Engineer: The target is a GNAT family N-acetyltransferase from an unclassified Paenibacillus: MVLCDDRPFAVESFASADTSILIGAEVDNQLIGFMSVRGGSVRRNHHNAYIVIGILRQYQGKGIGAGLFREMDVWARNTEIVRLELTVMTHNEPAVALYIKNGFEIEGTKRKSLVIDSKWVDEYYMSKILKKEKRTEDQILI

The starting binder is an antibody Fv: VH: EVQLQESGPSLVKPSQTLSLTCSVTGDSMTNGSWSWIRKFPGNKLEYMGYIFDDGDTQYHPSLKSRISITRDTSKNQYYLQLNSVTTEDTATYYCASFLPYVWGAGTTVTVSS VL: DIVLTQSPATLSVTPGDSVSLSCRASQSVFDALHWYQQKSHESPRLLIKYASQLDSGIPSRFSGSGSGTDFTLSINSVETEDFGMYFCQQIKKTPYTFGGGTKLEIK

A model of the two together, with the target as the first chain:
Amino acid sequence: MVLCDDRPFAVESFASADTSILIGAEVDNQLIGFMSVRGGSVRRNHHNAYIVIGILRQYQGKGIGAGLFREMDVWARNTEIVRLELTVMTHNEPAVALYIKNGFEIEGTKRKSLVIDSKWVDEYYMSKILKKEKRTEDQILI
Amino acid sequence: EVQLQESGPSLVKPSQTLSLTCSVTGDSMTNGSWSWIRKFPGNKLEYMGYIFDDGDTQYHPSLKSRISITRDTSKNQYYLQLNSVTTEDTATYYCASFLPYVWGAGTTVTVSS
Amino acid sequence: DIVLTQSPATLSVTPGDSVSLSCRASQSVFDALHWYQQKSHESPRLLIKYASQLDSGIPSRFSGSGSGTDFTLSINSVETEDFGMYFCQQIKKTPYTFGGGTKLEIK
């Protein structure tokens, strides 16, 4: 169970993975946002985790997303996660701004990956590389 | 649909504070994030900083000690303050959307005695 | 900071010519690069998003190509309204830097 800075709240945890977590945000006893982090299940991708975030529309722009990311960052420092990644629709400017503000960088455009209202929609691949404690000039060996 | 317009003084003396206003029309500014960008003589463009939809800011590291970006959501305006200006701050200043698809008209500010 | 180097600094052409403008990044920006046009006494206008996506309302004589570190803006059959400054911008990593610009002028 992980508590959000804004308000304490428990939703659900993934019991089987040391690199996976679900973080919930609550305002006035209402769940208003969440972040799902799912780490890789094999040695070659255990350092990598995929993020899904959702915040109720009326609570956007109020720092909830920044709070979820802060809690995720604190948790992730105690894991083997080095890379966080997500995809986001290119026209979803509020979400893109939230990710950039929280240290994510654009790594490419996933062209025509969705159809919404009979129109093609592009997505961004975005990632954040976490700084870990100093290592003795090594590389990760596969 | 979204439009941006800068306003403020065209002349500022060295060591003073440059203060500019950006008026946003066509949408609520809390539906987006906004930036200040400047163009120096010689056509060099430099982003200065951003104000996000939740009010947080990020500044160019070279300006961090002298810049402030604030907003007033009731007026749908955001502001630039640049302290301790020198002649090297002479530029055309633009407000713009965050990933700057939409730019204001720009306002030229000269820093001179 | 990611440095963007545009070349040439100035390009003198006759209307009807086809031209290519270069932008080179100091490190890979993938396809996270925009192109802008700025005419005298006007604000910048977005032309190309993400290296190759033409913005709405931009004439099809403009096109963009490239990825990684080397990018090209092409204008097929330059028109008199196309003269002005052209800038590239990377949006991969803050601070979002701009190239030094290419001036397209009439010969």

Which site are we discussing?

Analyst: It spans a helix carrying E93, A97, I100 and K101, strand residues E105 to T109, D122 and Y124, and loop residues including H91 and R111. Target residues have no prefix, while binder residues take H: or L:, numbered sequentially along the heavy or light chain. Every structure and binding outcome here is computed rather than measured. Each mutant is compared with the parent, the best design so far.

Engineer: The starting design has no reliable pose, so its contacts are unknown. If we introduce L:D31N and L:Q53N, should we expect improvement?

Analyst: No, expect a decline. The mutant also lacks a reliable pose, so contacts cannot explain why.

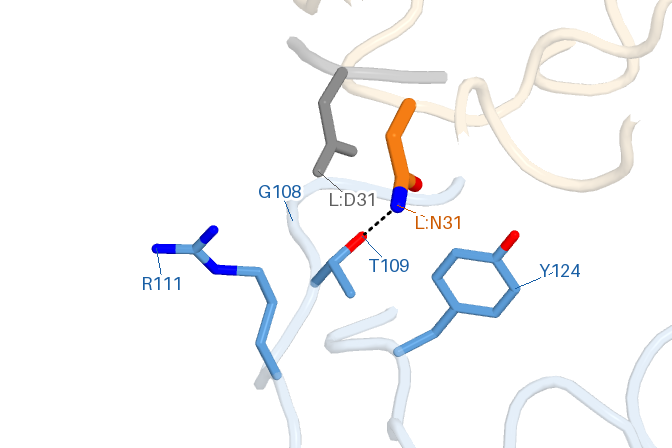
L:D31N is shown near target G108, T109, R111 and Y124, with the old side chain gray, the new one orange and target residues blue. These views use one predicted model apiece and draw its polar contacts as dashes; the text goes by what most predictions agree on, which may be fewer bonds.

Engineer: Would H:F52K, trading an aromatic ring for a positive charge in CDR-H2, hurt binding?

Analyst: Yes, it's predicted to hurt. Neither version is placed with confidence, leaving the cause open.

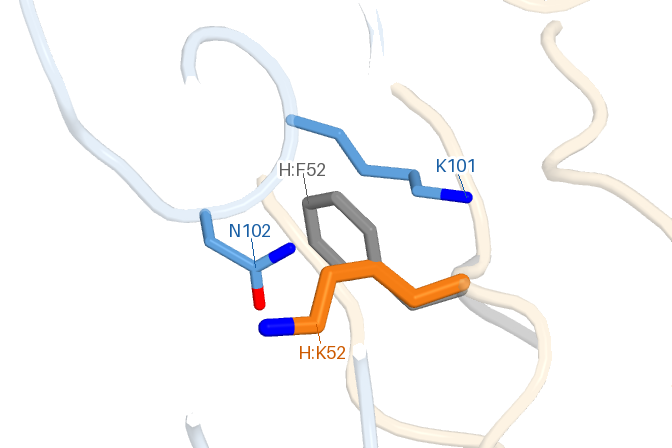
H:F52K is shown near target K101 and N102, with the old binder laid onto the new pose.

Engineer: Take H:D53W with L:S52K, in the second loop of each chain. Stronger or weaker?

Analyst: Weaker, by prediction. There is still no dependable interface, and neither substitution can be singled out.

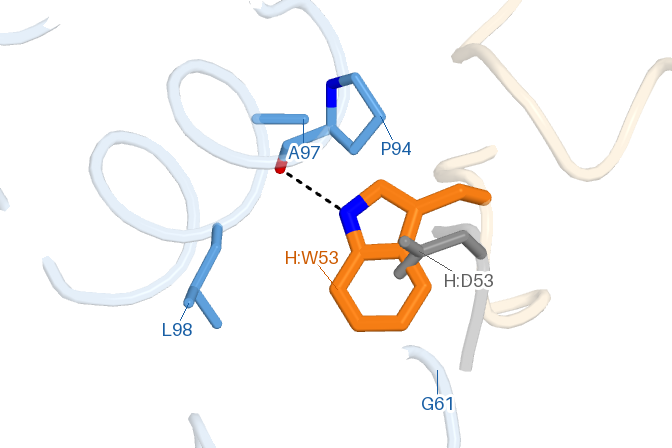
H:D53W is shown with target G61, P94, A97 and L98.

Engineer: Give a verdict on H:Q58Y with L:Q53E, in those same loops: tighter, looser or the same?

Analyst: Looser, as modelled, again with no settled pose to interpret. The starting design remains the parent.

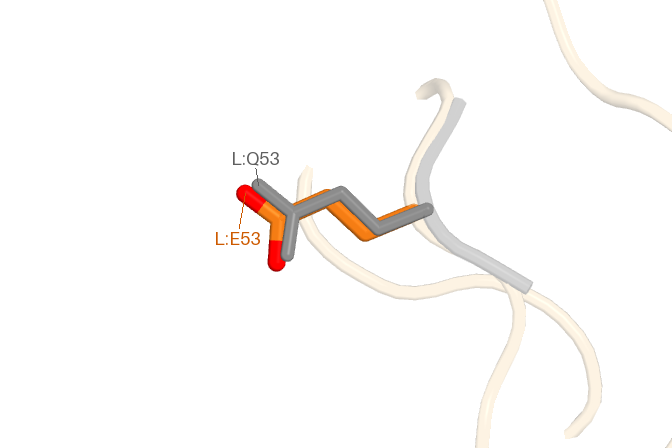
L:Q53E is shown with the old binder laid onto the new pose and no target residue near enough to draw.

Engineer: What's the likely effect of L:K92R, which keeps a positive charge in CDR-L3?

Analyst: A predicted gain in binding, so this becomes the parent. A credible pose appears, with L:R92 forming a salt bridge to E105. Arginine's broad guanidinium group may meet that carboxylate more readily than lysine's amine.

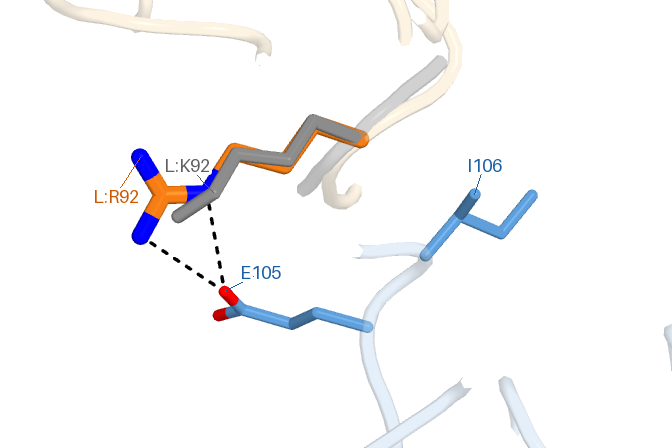
L:K92R is shown with target E105 and I106.

Engineer: L:A32 in CDR-L1 rests against I106. Would L:A32V hurt the binder's grip?

Analyst: No, it is expected to improve it, and it carries forward. Valine reaches both I106 and G108, plausibly filling spare room, and L:R92 gains a backbone-to-backbone hydrogen bond with I106. That apparently outweighs losing the H:D53 contact with G61 and the hydrogen bonds from H:S97 and H:F98 to E93.

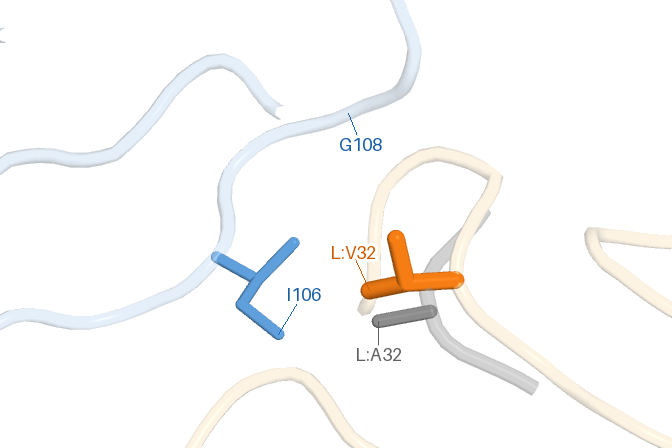
L:A32V is shown with target I106 and G108.

Engineer: H:Y101 has no consistent target contact, and L:Q53 lies against R111. With H:Y101V and L:Q53E, should we expect improvement?

Analyst: Yes, improvement is expected, and both are kept. H:V101 makes no lasting contact either, while L:E53 sits near the similarly charged D122, normally a drawback. Elsewhere, H:D53 meets P94 and L:Y50 gains a backbone hydrogen bond with R111, so the benefit may be indirect. L:Q53E also appears in an earlier losing pair, and its own contribution is unclear.

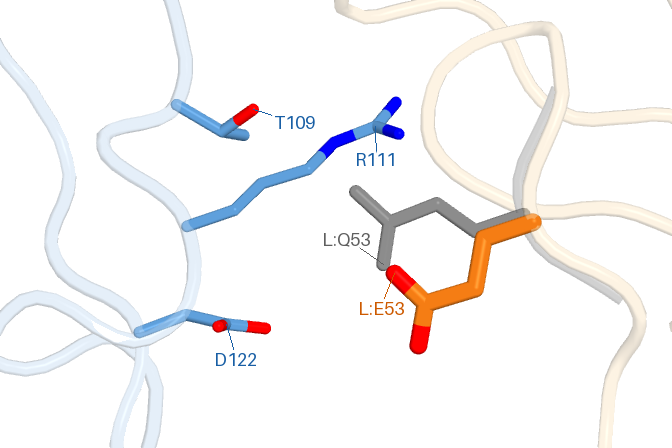
L:Q53E is shown with target T109, R111 and D122.

Engineer: L:S52 hydrogen-bonds to R111, while H:V101 has no regular partner. Would H:V101N with L:S52D hurt how the binder sticks?

Analyst: No, the pair is predicted to help, and it joins the parent. L:D52 forms a salt bridge with R111, while H:N101 has no stable contact in this model. Charge pairing is a plausible reason, though the substitutions are not tested separately.

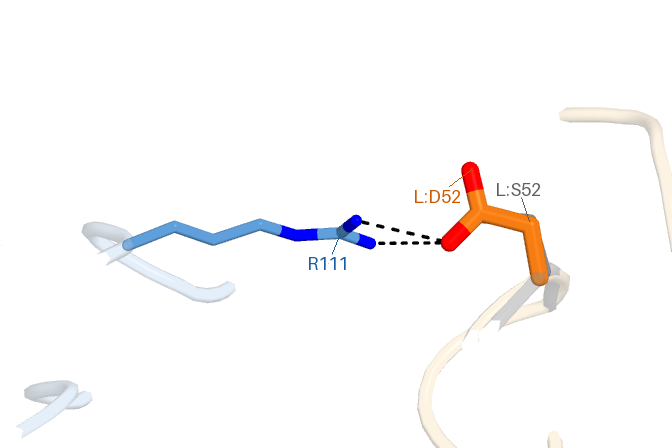
L:S52D is shown with target R111.

Engineer: L:D52 has that salt bridge, and L:I91 nestles against I106 and Y124. Is L:D52I with L:I91T stronger or weaker?

Analyst: Far weaker in the prediction, which no longer finds a reliable pose. Removing a charge partner for R111 and making a hydrophobic contact smaller and more polar could both contribute.

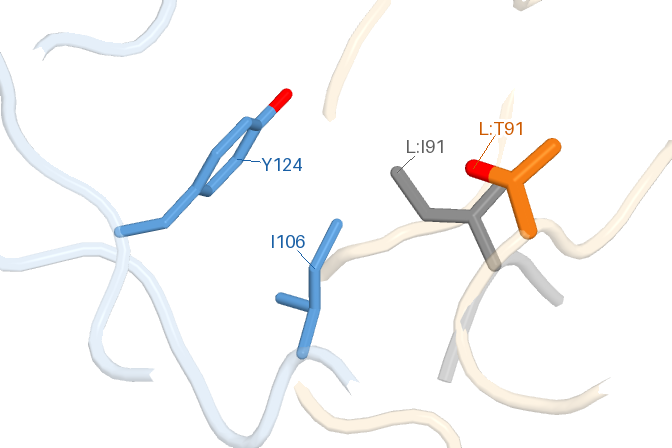
L:I91T is shown with target I106 and Y124.

Engineer: H:S33 grazes A97. L:D31 sits against T109, hydrogen-bonds to its side chain and backbone, and salt-bridges to R111. Your verdict on H:S33D with L:D31W?

Analyst: Much looser, as computed, and the pose becomes uncertain. Bulky, uncharged tryptophan probably cannot replace aspartate's polar network, though the new charge at H:33 may also cost something.

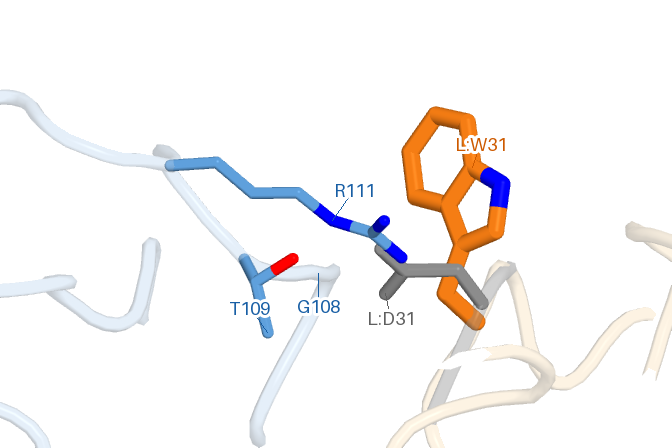
L:D31W is shown near target G108, T109 and R111, with the mutant laid onto the earlier design's pose.

Engineer: H:G32 has no persistent contact, and L:Y96 only brushes I100 and I106. What's the likely effect of H:G32N with L:Y96F?

Analyst: A gain is predicted, making this the parent. H:N32 hydrogen-bonds to E93 and leans on P94, while L:F96 packs against I100. H:S97 and H:F98 recover their bonds to E93, and H:D53 returns to G61. The light chain gives up the L:V32 contact with G108, the L:Y50 bond to Y124 and the L:R92 backbone bond to I106. Better seating on the helix may explain the gain, through either substitution or both.

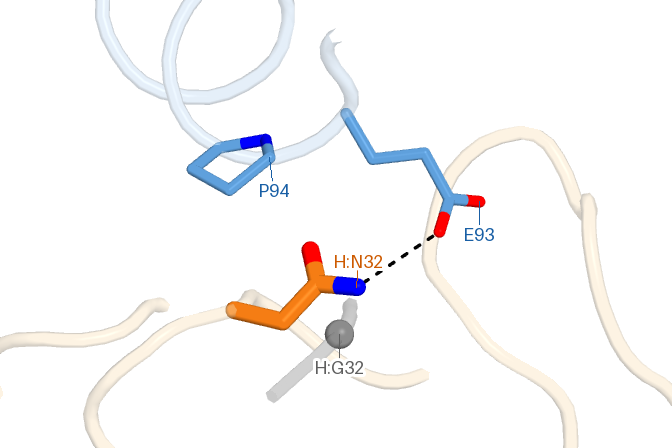
H:G32N is shown with target E93 and P94.

Engineer: H:D56 lies along K101 in a salt bridge, and H:S97 hydrogen-bonds to E93. Would H:D56T with H:S97V hurt the grip?

Analyst: Yes, it is expected to weaken binding. H:T56 offers K101 only a hydrogen bond, and H:V97 scarcely reaches E93. H:F98 and H:L99 also lose their backbone bonds with E93. Added contacts elsewhere, including H:L99 with V96, seem unable to repay those polar losses.

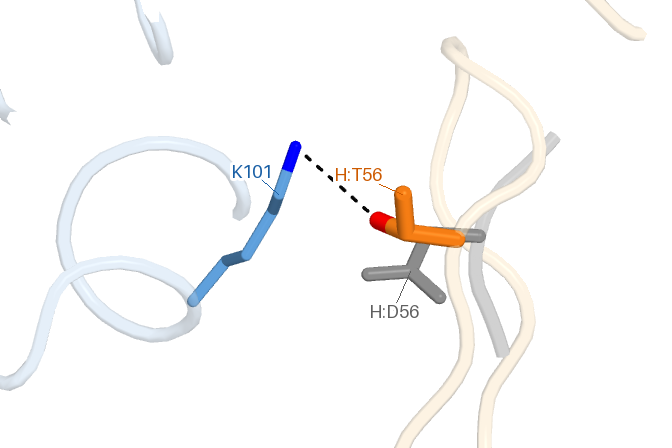
H:D56T is shown with target K101.

Engineer: L:F30 rests on E107. If we introduce L:F30Y, should the binder improve?

Analyst: No, expect no meaningful change, so the parent stays. Tyrosine rests on E107 too, suggesting its hydroxyl adds little. L:R92 regains its backbone bond with I106 without evident benefit.

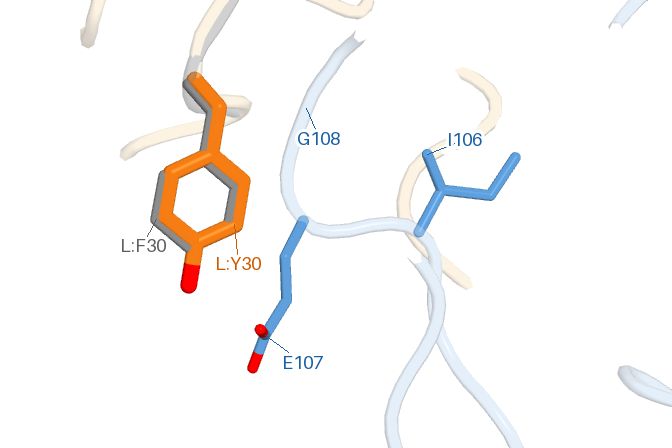
L:F30Y is shown with target I106, E107 and G108.

Engineer: H:P100 skims E93. In the current parent, H:N101 packs against E93, bonds to it through side chain and backbone, and hydrogen-bonds to the H91 backbone. Would H:P100K with H:N101Q hurt?

Analyst: Yes, it's predicted to hurt. Both new residues merely graze E93. Some packing appears elsewhere, but H:N32 leaves P94 and L:H34 loses its hydrogen bond to Y124. Glutamine may be too long for asparagine's network, and removing proline may loosen the loop.

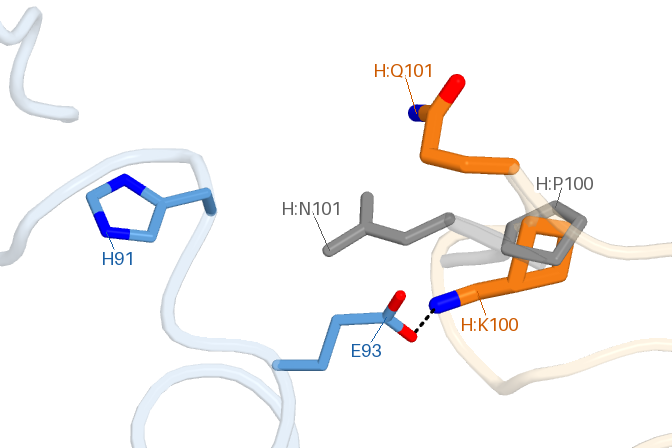
H:P100K and H:N101Q are shown with target H91 and E93.

Engineer: L:K93 lies against E105, while L:P95 has no sustained target contact. Is L:K93G with L:P95L stronger or weaker?

Analyst: Neither; predicted binding is about equal, and the parent stands. L:G93 lightly touches I100 and E105, and L:L95 remains unengaged. New packing of H:F98 on V96, L:D31 on G108 and L:R92 on E105 may offset the lost lysine contact.

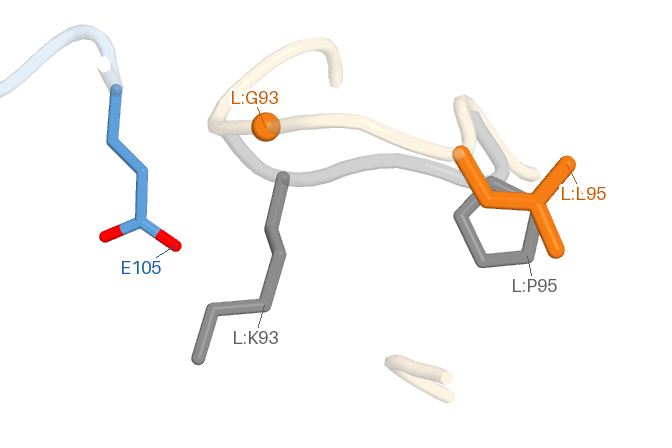
L:K93G and L:P95L are shown with target E105.

Engineer: H:S97 hydrogen-bonds to E93. Give a verdict on H:S97D alone: tighter, looser or the same?

Analyst: Looser, by prediction. Aspartate puts a negative charge beside E93. H:L99 loses its backbone bond with E93, H:N101 its bond to H91, and H:N32 its contact with P94, despite some light-chain gains. Repulsion probably contributes, and since neither aspartate nor valine supplies serine's hydroxyl, this position seems to suit a small hydrogen-bond donor.

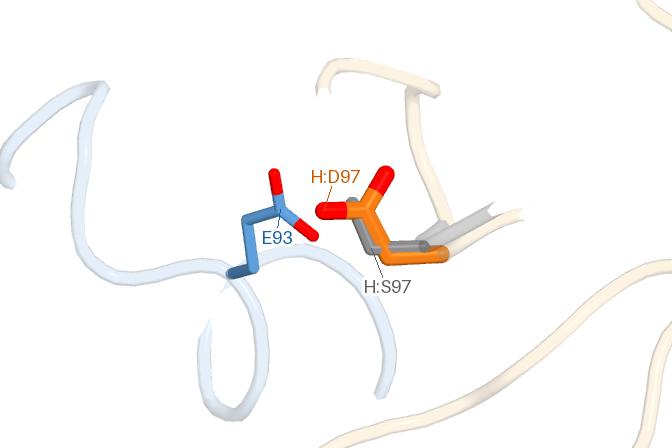
H:S97D is shown with target E93.

Engineer: Which design comes out best overall?

Analyst: The one carrying H:G32N, H:Y101N, L:A32V, L:S52D, L:Q53E, L:K92R and L:Y96F. It has a confidently modelled interface and is predicted to bind far better than the start.

Its sequence is: VH: EVQLQESGPSLVKPSQTLSLTCSVTGDSMTNNSWSWIRKFPGNKLEYMGYIFDDGDTQYHPSLKSRISITRDTSKNQYYLQLNSVTTEDTATYYCASFLPNVWGAGTTVTVSS VL: DIVLTQSPATLSVTPGDSVSLSCRASQSVFDVLHWYQQKSHESPRLLIKYADELDSGIPSRFSGSGSGTDFTLSINSVETEDFGMYFCQQIRKTPFTFGGGTKLEIK

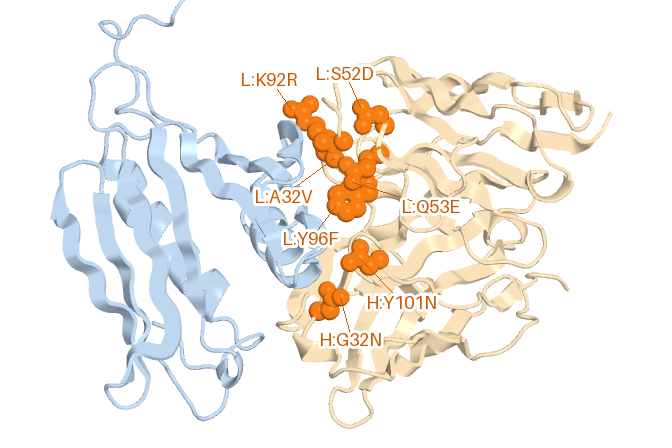
The whole final complex is shown with the target pale blue, the binder pale orange and side chains that differ from the start as orange spheres.

Engineer: What does this target want from a binder?

Analyst: The predictions favor neutral hydrogen-bonding side chains around E93, namely H:N32, H:S97 and H:N101, supported by the H:F98 and H:L99 backbone. They also favor complementary charges: L:R92 for E105, H:D54 and H:D56 for K101, and L:D31, L:D52 and L:E53 for R111, although L:E53 remains close to D122.

Between these polar anchors, the models favor hydrophobic packing, with L:V32 and L:I91 on I106, L:F96 and H:F98 on I100, and H:F52 on A97. L:Y50 adds an aromatic ring against T109, R111 and Y124, with hydrogen bonds to T90 and D122. L:30 tolerates tyrosine, and L:93 and L:95 accept the pair of changes tried.

The predictions argue against an acid at H:97. With less certainty, because the evidence comes from paired substitutions, they also discourage removing the acids facing R111 or K101, making L:91 polar, and replacing the proline and asparagine at H:100 and H:101 with longer side chains.